The target is a DUF3168 domain-containing protein from Actinomycetes.

Target sequence: MYPHLDQVGTVAVLDALSPGQNAPWLVEGVLYCWLESEDEYLYQGWEPDGVEHLTVTIGHRPDWAIEIEVSGRVDGTEQLRRLVLTLLEHGGVVTDDYSDHAWTAGEIRSHARHEGLTFFDFRGSYNRLI

Starting minibinder: QPPEDFFWFVGAPPPVRRLNRRLAAGQPEEVASFSPSVLAAYSYRLRRDGRTNPAFEAEVRARYSDEEVERILSA

Backbone model:
Amino acid sequence: MYPHLDQVGTVAVLDALSPGQNAPWLVEGVLYCWLESEDEYLYQGWEPDGVEHLTVTIGHRPDWAIEIEVSGRVDGTEQLRRLVLTLLEHGGVVTDDYSDHAWTAGEIRSHARHEGLTFFDFRGSYNRLI
Amino acid sequence: QPPEDFFWFVGAPPPVRRLNRRLAAGQPEEVASFSPSVLAAYSYRLRRDGRTNPAFEAEVRARYSDEEVERILSA
């Protein structure tokens, strides 16, 4: 996730949502949030053309990002939607696990579809795997 | 069904997300289709979460030298 809000502001939002816990932050009891930075692991496992595509998509090369993990045992879709809309309040994009589409807050709020899926549509994506 | 301790990644690198989907589908042999750098990036996320994936580790150990396994699984 690549918020337009700066890293300090983004961390402050996460600290308020997850008091007394970071690395990871635990939001709404189900969302594990990690900060990744360029001087650590941000681009580990990226292909050079994947980084170029990201840079074109968001208009700059990010030096940090938020990664969110959701257990496969829970339907964290509404919790994730709320958090992502909060962090993207001032713009930016997020990717889910089901497409290469960079989602905007407007698209998420409006339940827009990309290739038949909404943002983090794990049920729709799971049905396609079967 | 995904394993009970399986996680979905939001904002992870595209190749890491692709590998994660293969492992969630019970296809650990698909490890062979990913570069050592992608395997290391996936392994890092397991370690930062305090999780393991024995099927993933077994496929890495079956395909790589002990030196390469150390680089991948300890990255």

All structures and binding changes here were predicted by computer, not measured in the lab.

The first candidate, carrying R17Q, N20H and Y44H, was predicted to hold the target about as tightly as the starting design. Binder Q17 lost the salt bridge to target D100, but both histidines kept their predecessors' hydrogen bonds, to target D97 and E36. The starting design remained the parent, the best design so far.

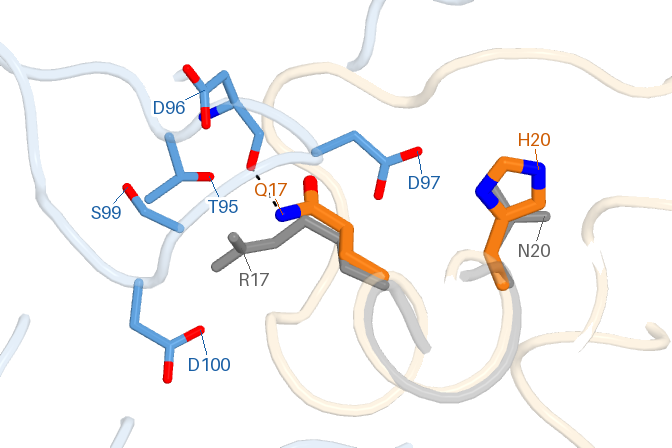
R17Q and N20H near target D96, D97 and D100, with old side chains gray, new ones orange and target residues blue. In every panel, a dashed line is a polar contact in that particular model; the text goes by what most predictions agree on, which may be fewer bonds.

F7W, P13W, S37T and R48L were flagged for a predicted affinity loss. Leucine could not replace the salt bridges from binder R48 to target E36, E67 and E69, and the bulky W7 only grazed the target. The binder shifted, losing a backbone hydrogen bond to target G72.

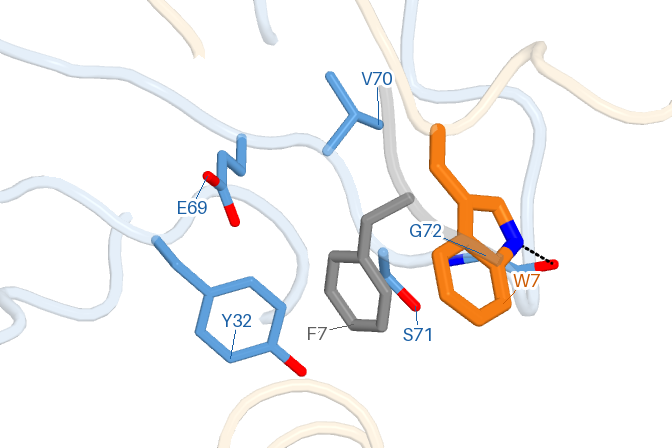
F7W beside target Y32, E69, V70 and S71.

Predicted binding under E4P, V10I and A41R was severely impaired, and the binder could not be placed reliably. In the parent, strand residue V10 nestled against target I68, L80 and F120. Isoleucine may have overfilled that hydrophobic pocket, though its effect was not isolated.

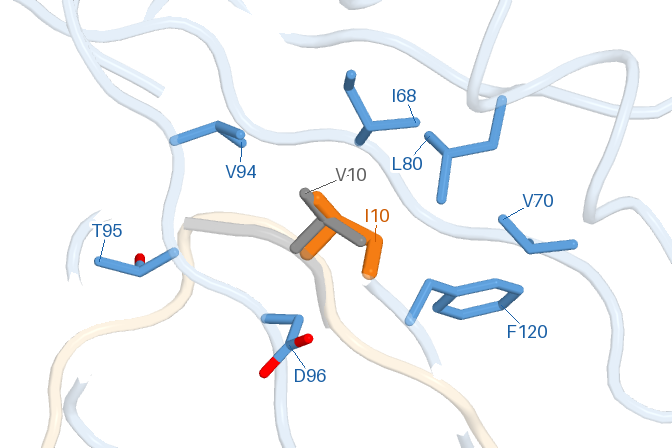
V10I among target I68, L80 and F120.

When D5Q, V10H and Y44T were introduced into the parent, modelled binding was greatly weakened, again with no dependable complex. A larger, polar histidine seemed a poor match for the pocket around binder V10, but the other substitutions could have contributed.

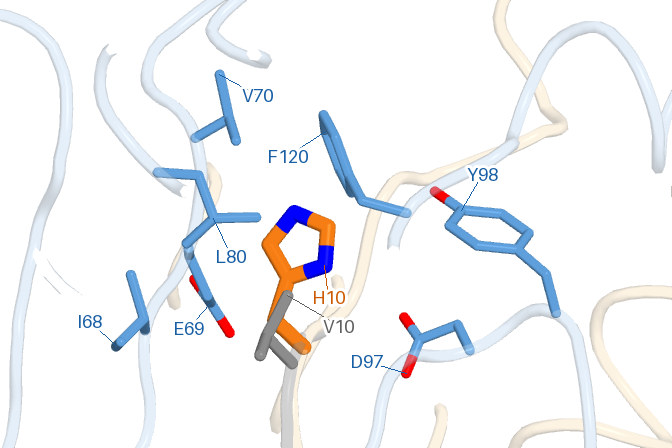
V10H near target I68, V70, L80 and F120.

With S37D, A41P and Y44V, the target was expected to be held about equally tightly. Binder P41 still rested against target Q44, while the hydrogen bonds to target G45 and E36 disappeared, suggesting that neither was essential. The parent stayed.

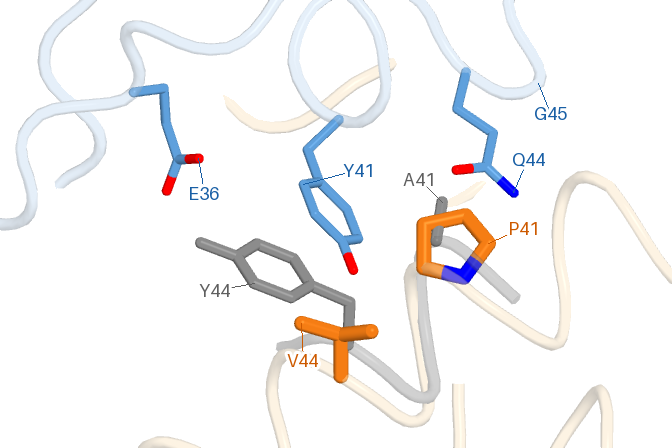
Y44V and A41P facing target E36, Y41 and Q44.

D5L, F9Y, P14D and Y44R drew a flag for a large predicted affinity loss. In the parent, F9 lay against target E69 and P14 against target W46. Disturbing either contact might have been costly, but there was no trustworthy structure to show the cause.

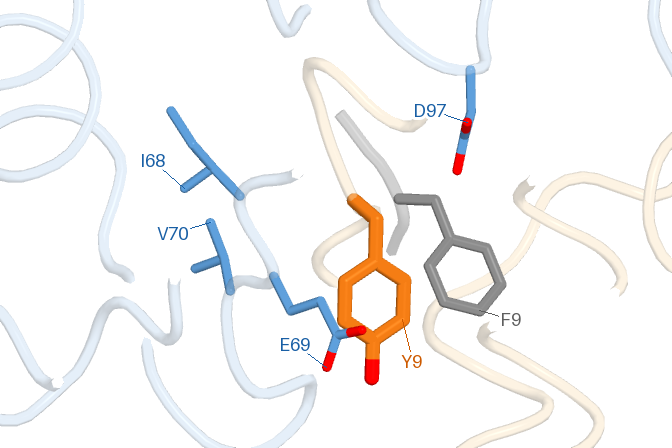
F9Y near target E69 and D97.

Computed binding under E4R and F9N was preserved, and the parent was kept. Binder R4 still touched target R73, though without the salt bridge. Binder N9 retained the contact with target E69 and the backbone hydrogen bond to target D97, so an aromatic ring appeared unnecessary there.

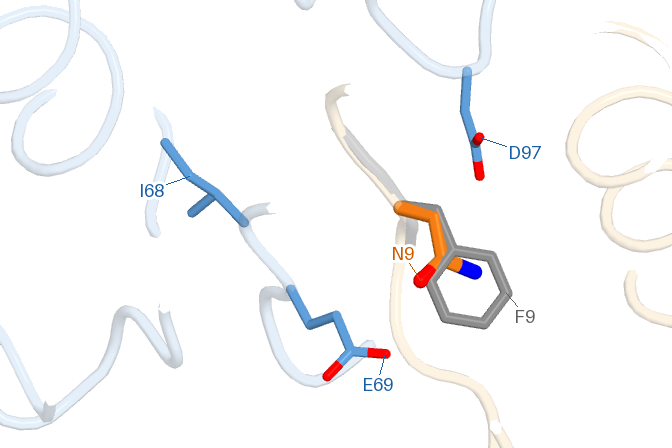
F9N beside target I68, E69 and D97.

When E4P and D49R entered the parent, predicted binding was essentially unchanged, and neither was retained. Binder R49 lay against target Y32, W34 and E69, removing a like-charge pairing with that glutamate, while binder P4 lost the salt bridge and hydrogen bond to target R73. This tolerance made E4P a less likely cause of the earlier collapse with V10I and A41R.

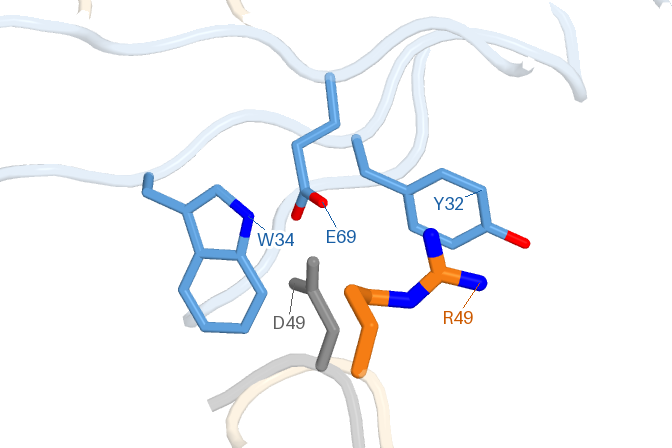
D49R near target Y32, W34 and E69.

With Q1S and Y44R, the binder was predicted to hold the target more tightly, and this candidate became the parent. Its S1 gained a hydrogen bond to target Y126. Its R44 turned the hydrogen bond with target E36 into a salt bridge, stayed against target Y41 and hydrogen-bonded to target Q44. A long, positive side chain plausibly suited this acidic patch, though either substitution could have supplied the gain.

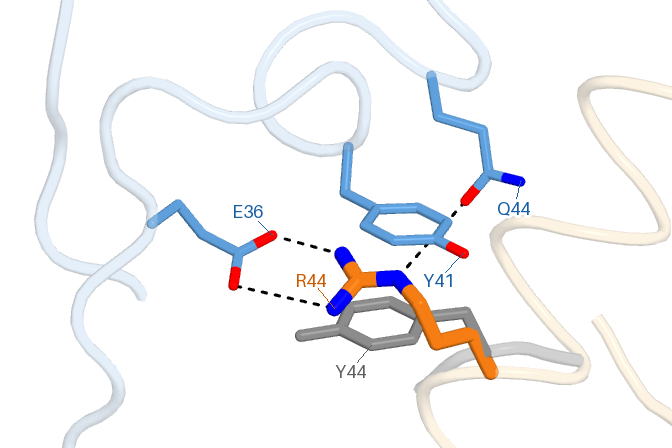
Y44R facing target E36, Y41 and Q44.

The flag on A12K, P14M, A41N and R44K was a steep fall in predicted affinity. No convincing complex emerged. Lysine kept the charge at binder position 44 but may not have reproduced arginine's hydrogen bonds, and the other, larger side chains may have crowded the interface.

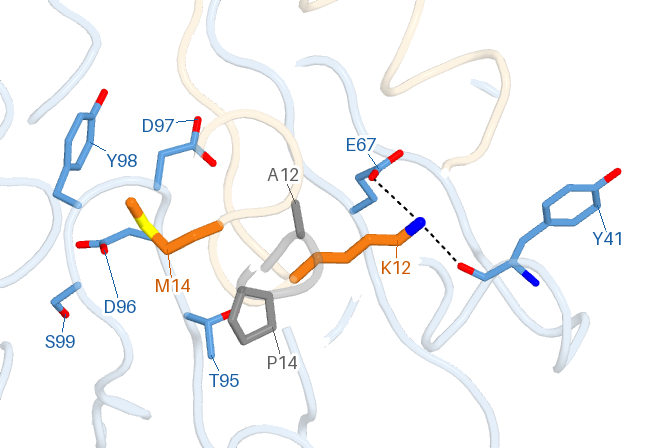
A12K and P14M with target Y41, E67 and T95.

Modelled binding under S37R, L46Y and D49A was improved, and all three were carried forward. Binder A49 removed a negative charge near target E69, while R37 only brushed the target and Y46 made no lasting contact. Relief of repulsion was a plausible reason, but D49R had removed that charge without a net gain alongside E4P, so the explanation remained tentative.

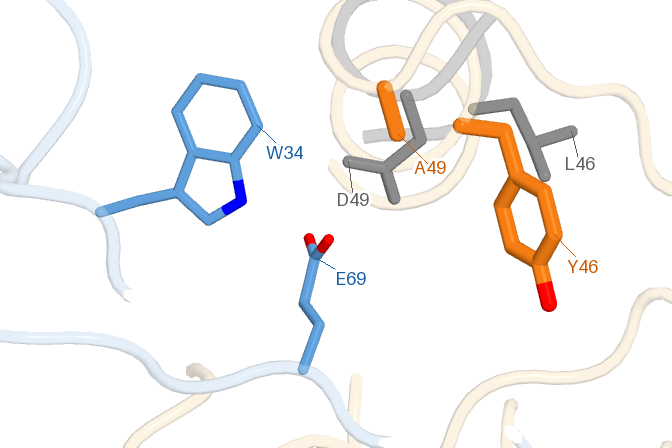
D49A and L46Y with target W34 and E69.

When E4D, F7I, R17H and A62R were introduced, predicted binding improved, giving a new parent. Binder H17 gave up the salt bridge to target D100 but hydrogen-bonded to target T95, D97 and the D96 backbone, suggesting that its compact polar ring fitted this loop. Binder I7 leaned on target E69, binder D4 made a backbone hydrogen bond to target R73, and binder R62 made no stable contact. No single substitution could be credited.

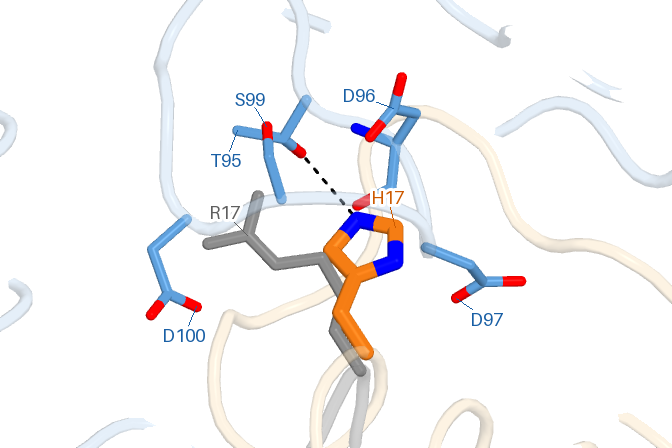
R17H beside target T95, D96, D97 and D100.

With I7L, G11A, H17N and R45N, the target was expected to be held more weakly. Binder N17 lost the hydrogen bonds to target T95 and D97, binder N45 lost the salt bridge to target E67, and binder L7 made only glancing contact. These losses probably outweighed new contacts such as that of binder A11 with target Y2.

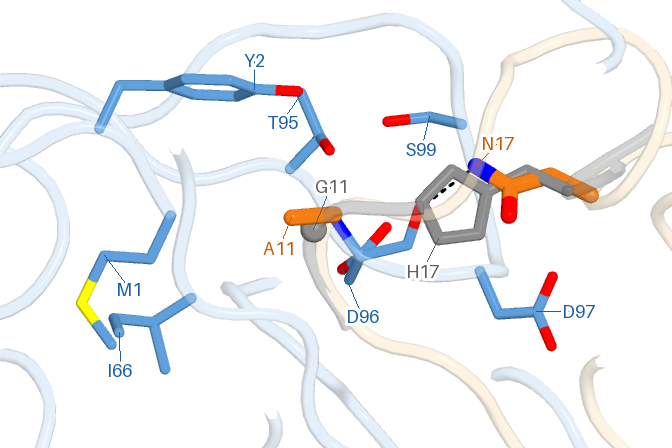
G11A and H17N near target M1, Y2, T95 and D97.

F6Y, F9Q and V10A were flagged for a large loss of computed affinity. Backbone pairing survived, but binder A10 reached only L80 in the target's pocket, losing side-chain contact with I68 and F120. Since the similarly polar F9N had been tolerated in an earlier parent, an underfilled pocket was the likeliest explanation.

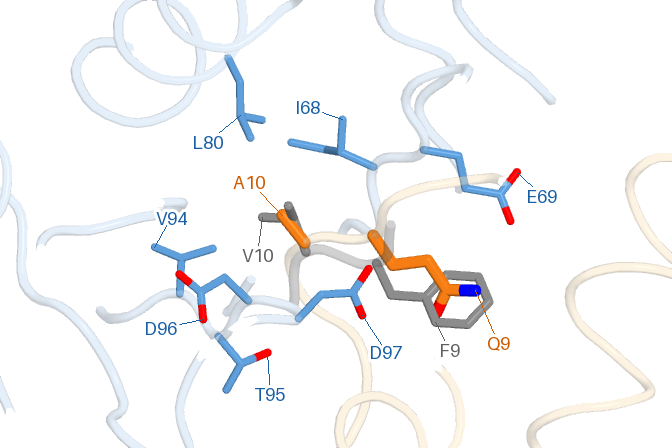
V10A and F9Q near target I68, E69, L80 and D97.

Predicted binding under F9D and R18A was sharply impaired. Binder D9 placed a negative charge close to target E67, E69 and D97, and binder A18 lost the salt bridge to target E47. Both probably worsened the electrostatic match to this acidic surface.

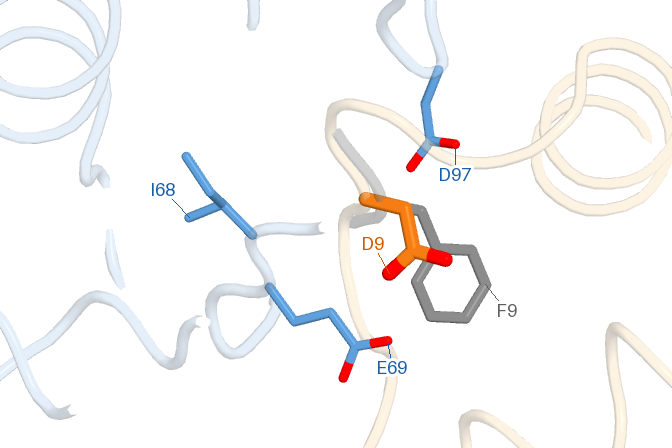
F9D beside target E69 and D97.

When H17R and R37D were made in the parent, modelled binding hardly changed, and the parent stood. Binder R17 kept hydrogen bonds to target T95 and the D96 backbone, while D37 merely skimmed the target. This cast doubt on histidine as the sole source of the earlier gain.

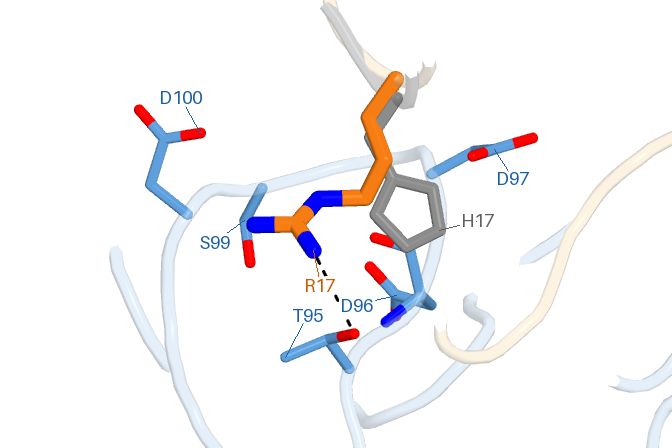
H17R near target T95, D96 and D97.

With E29G and R37E, the predicted grip on the target was about the same, and neither was adopted. Binder position 29 made no persistent contact either way. Binder E37 settled against target Q44 and G45 without evident benefit, suggesting that charge mattered little there.

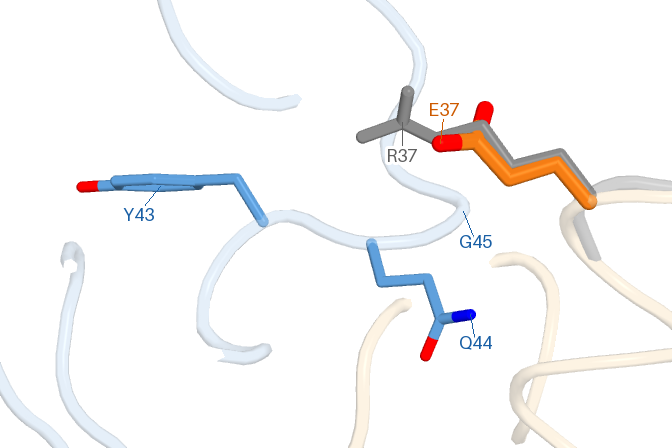
R37E beside target Q44 and G45.

The best design combined Q1S, E4D, F7I, R17H, S37R, Y44R, L46Y, D49A and A62R. It was predicted to bind far better than the starting design, with a confidently modelled interface.

Final sequence: SPPDDFIWFVGAPPPVHRLNRRLAAGQPEEVASFSPRVLAAYSRRYRRAGRTNPAFEAEVRRRYSDEEVERILSA

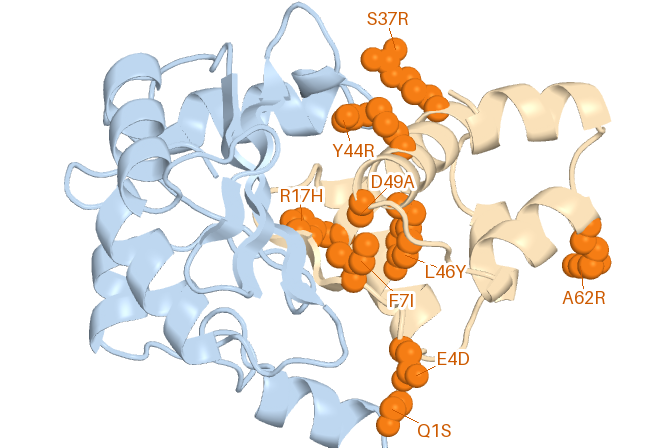
The whole final complex, with the target pale blue, the binder pale orange and side chains that differ from the start as orange spheres.

Overall, the predictions favored a binder strand and flanking loops that paired through the backbones of F6, W8, V10 and G11 with target G72, V70, I68 and T95. Binder W8 supplied a broad aromatic face against target Y98 and F120, and binder V10 filled the hydrophobic pocket. Every candidate replacing that valine fared far worse, although each carried other substitutions too.

Around this core, the predictions favored hydrogen-bond donors and positive charge: histidine or arginine at binder position 17, along with N20 and R21, against the target's T95 to D100 loop; binder R18 opposite target E47; and binder R44, R45 and R48 facing target E36, E67 and E69. Binder positions 4 and 37 accepted varied side chains. The changes to avoid, by these predictions, were resizing V10, stripping the arginines at 18, 45 or 48, and placing an acid at binder position 9 or, less certainly, 49.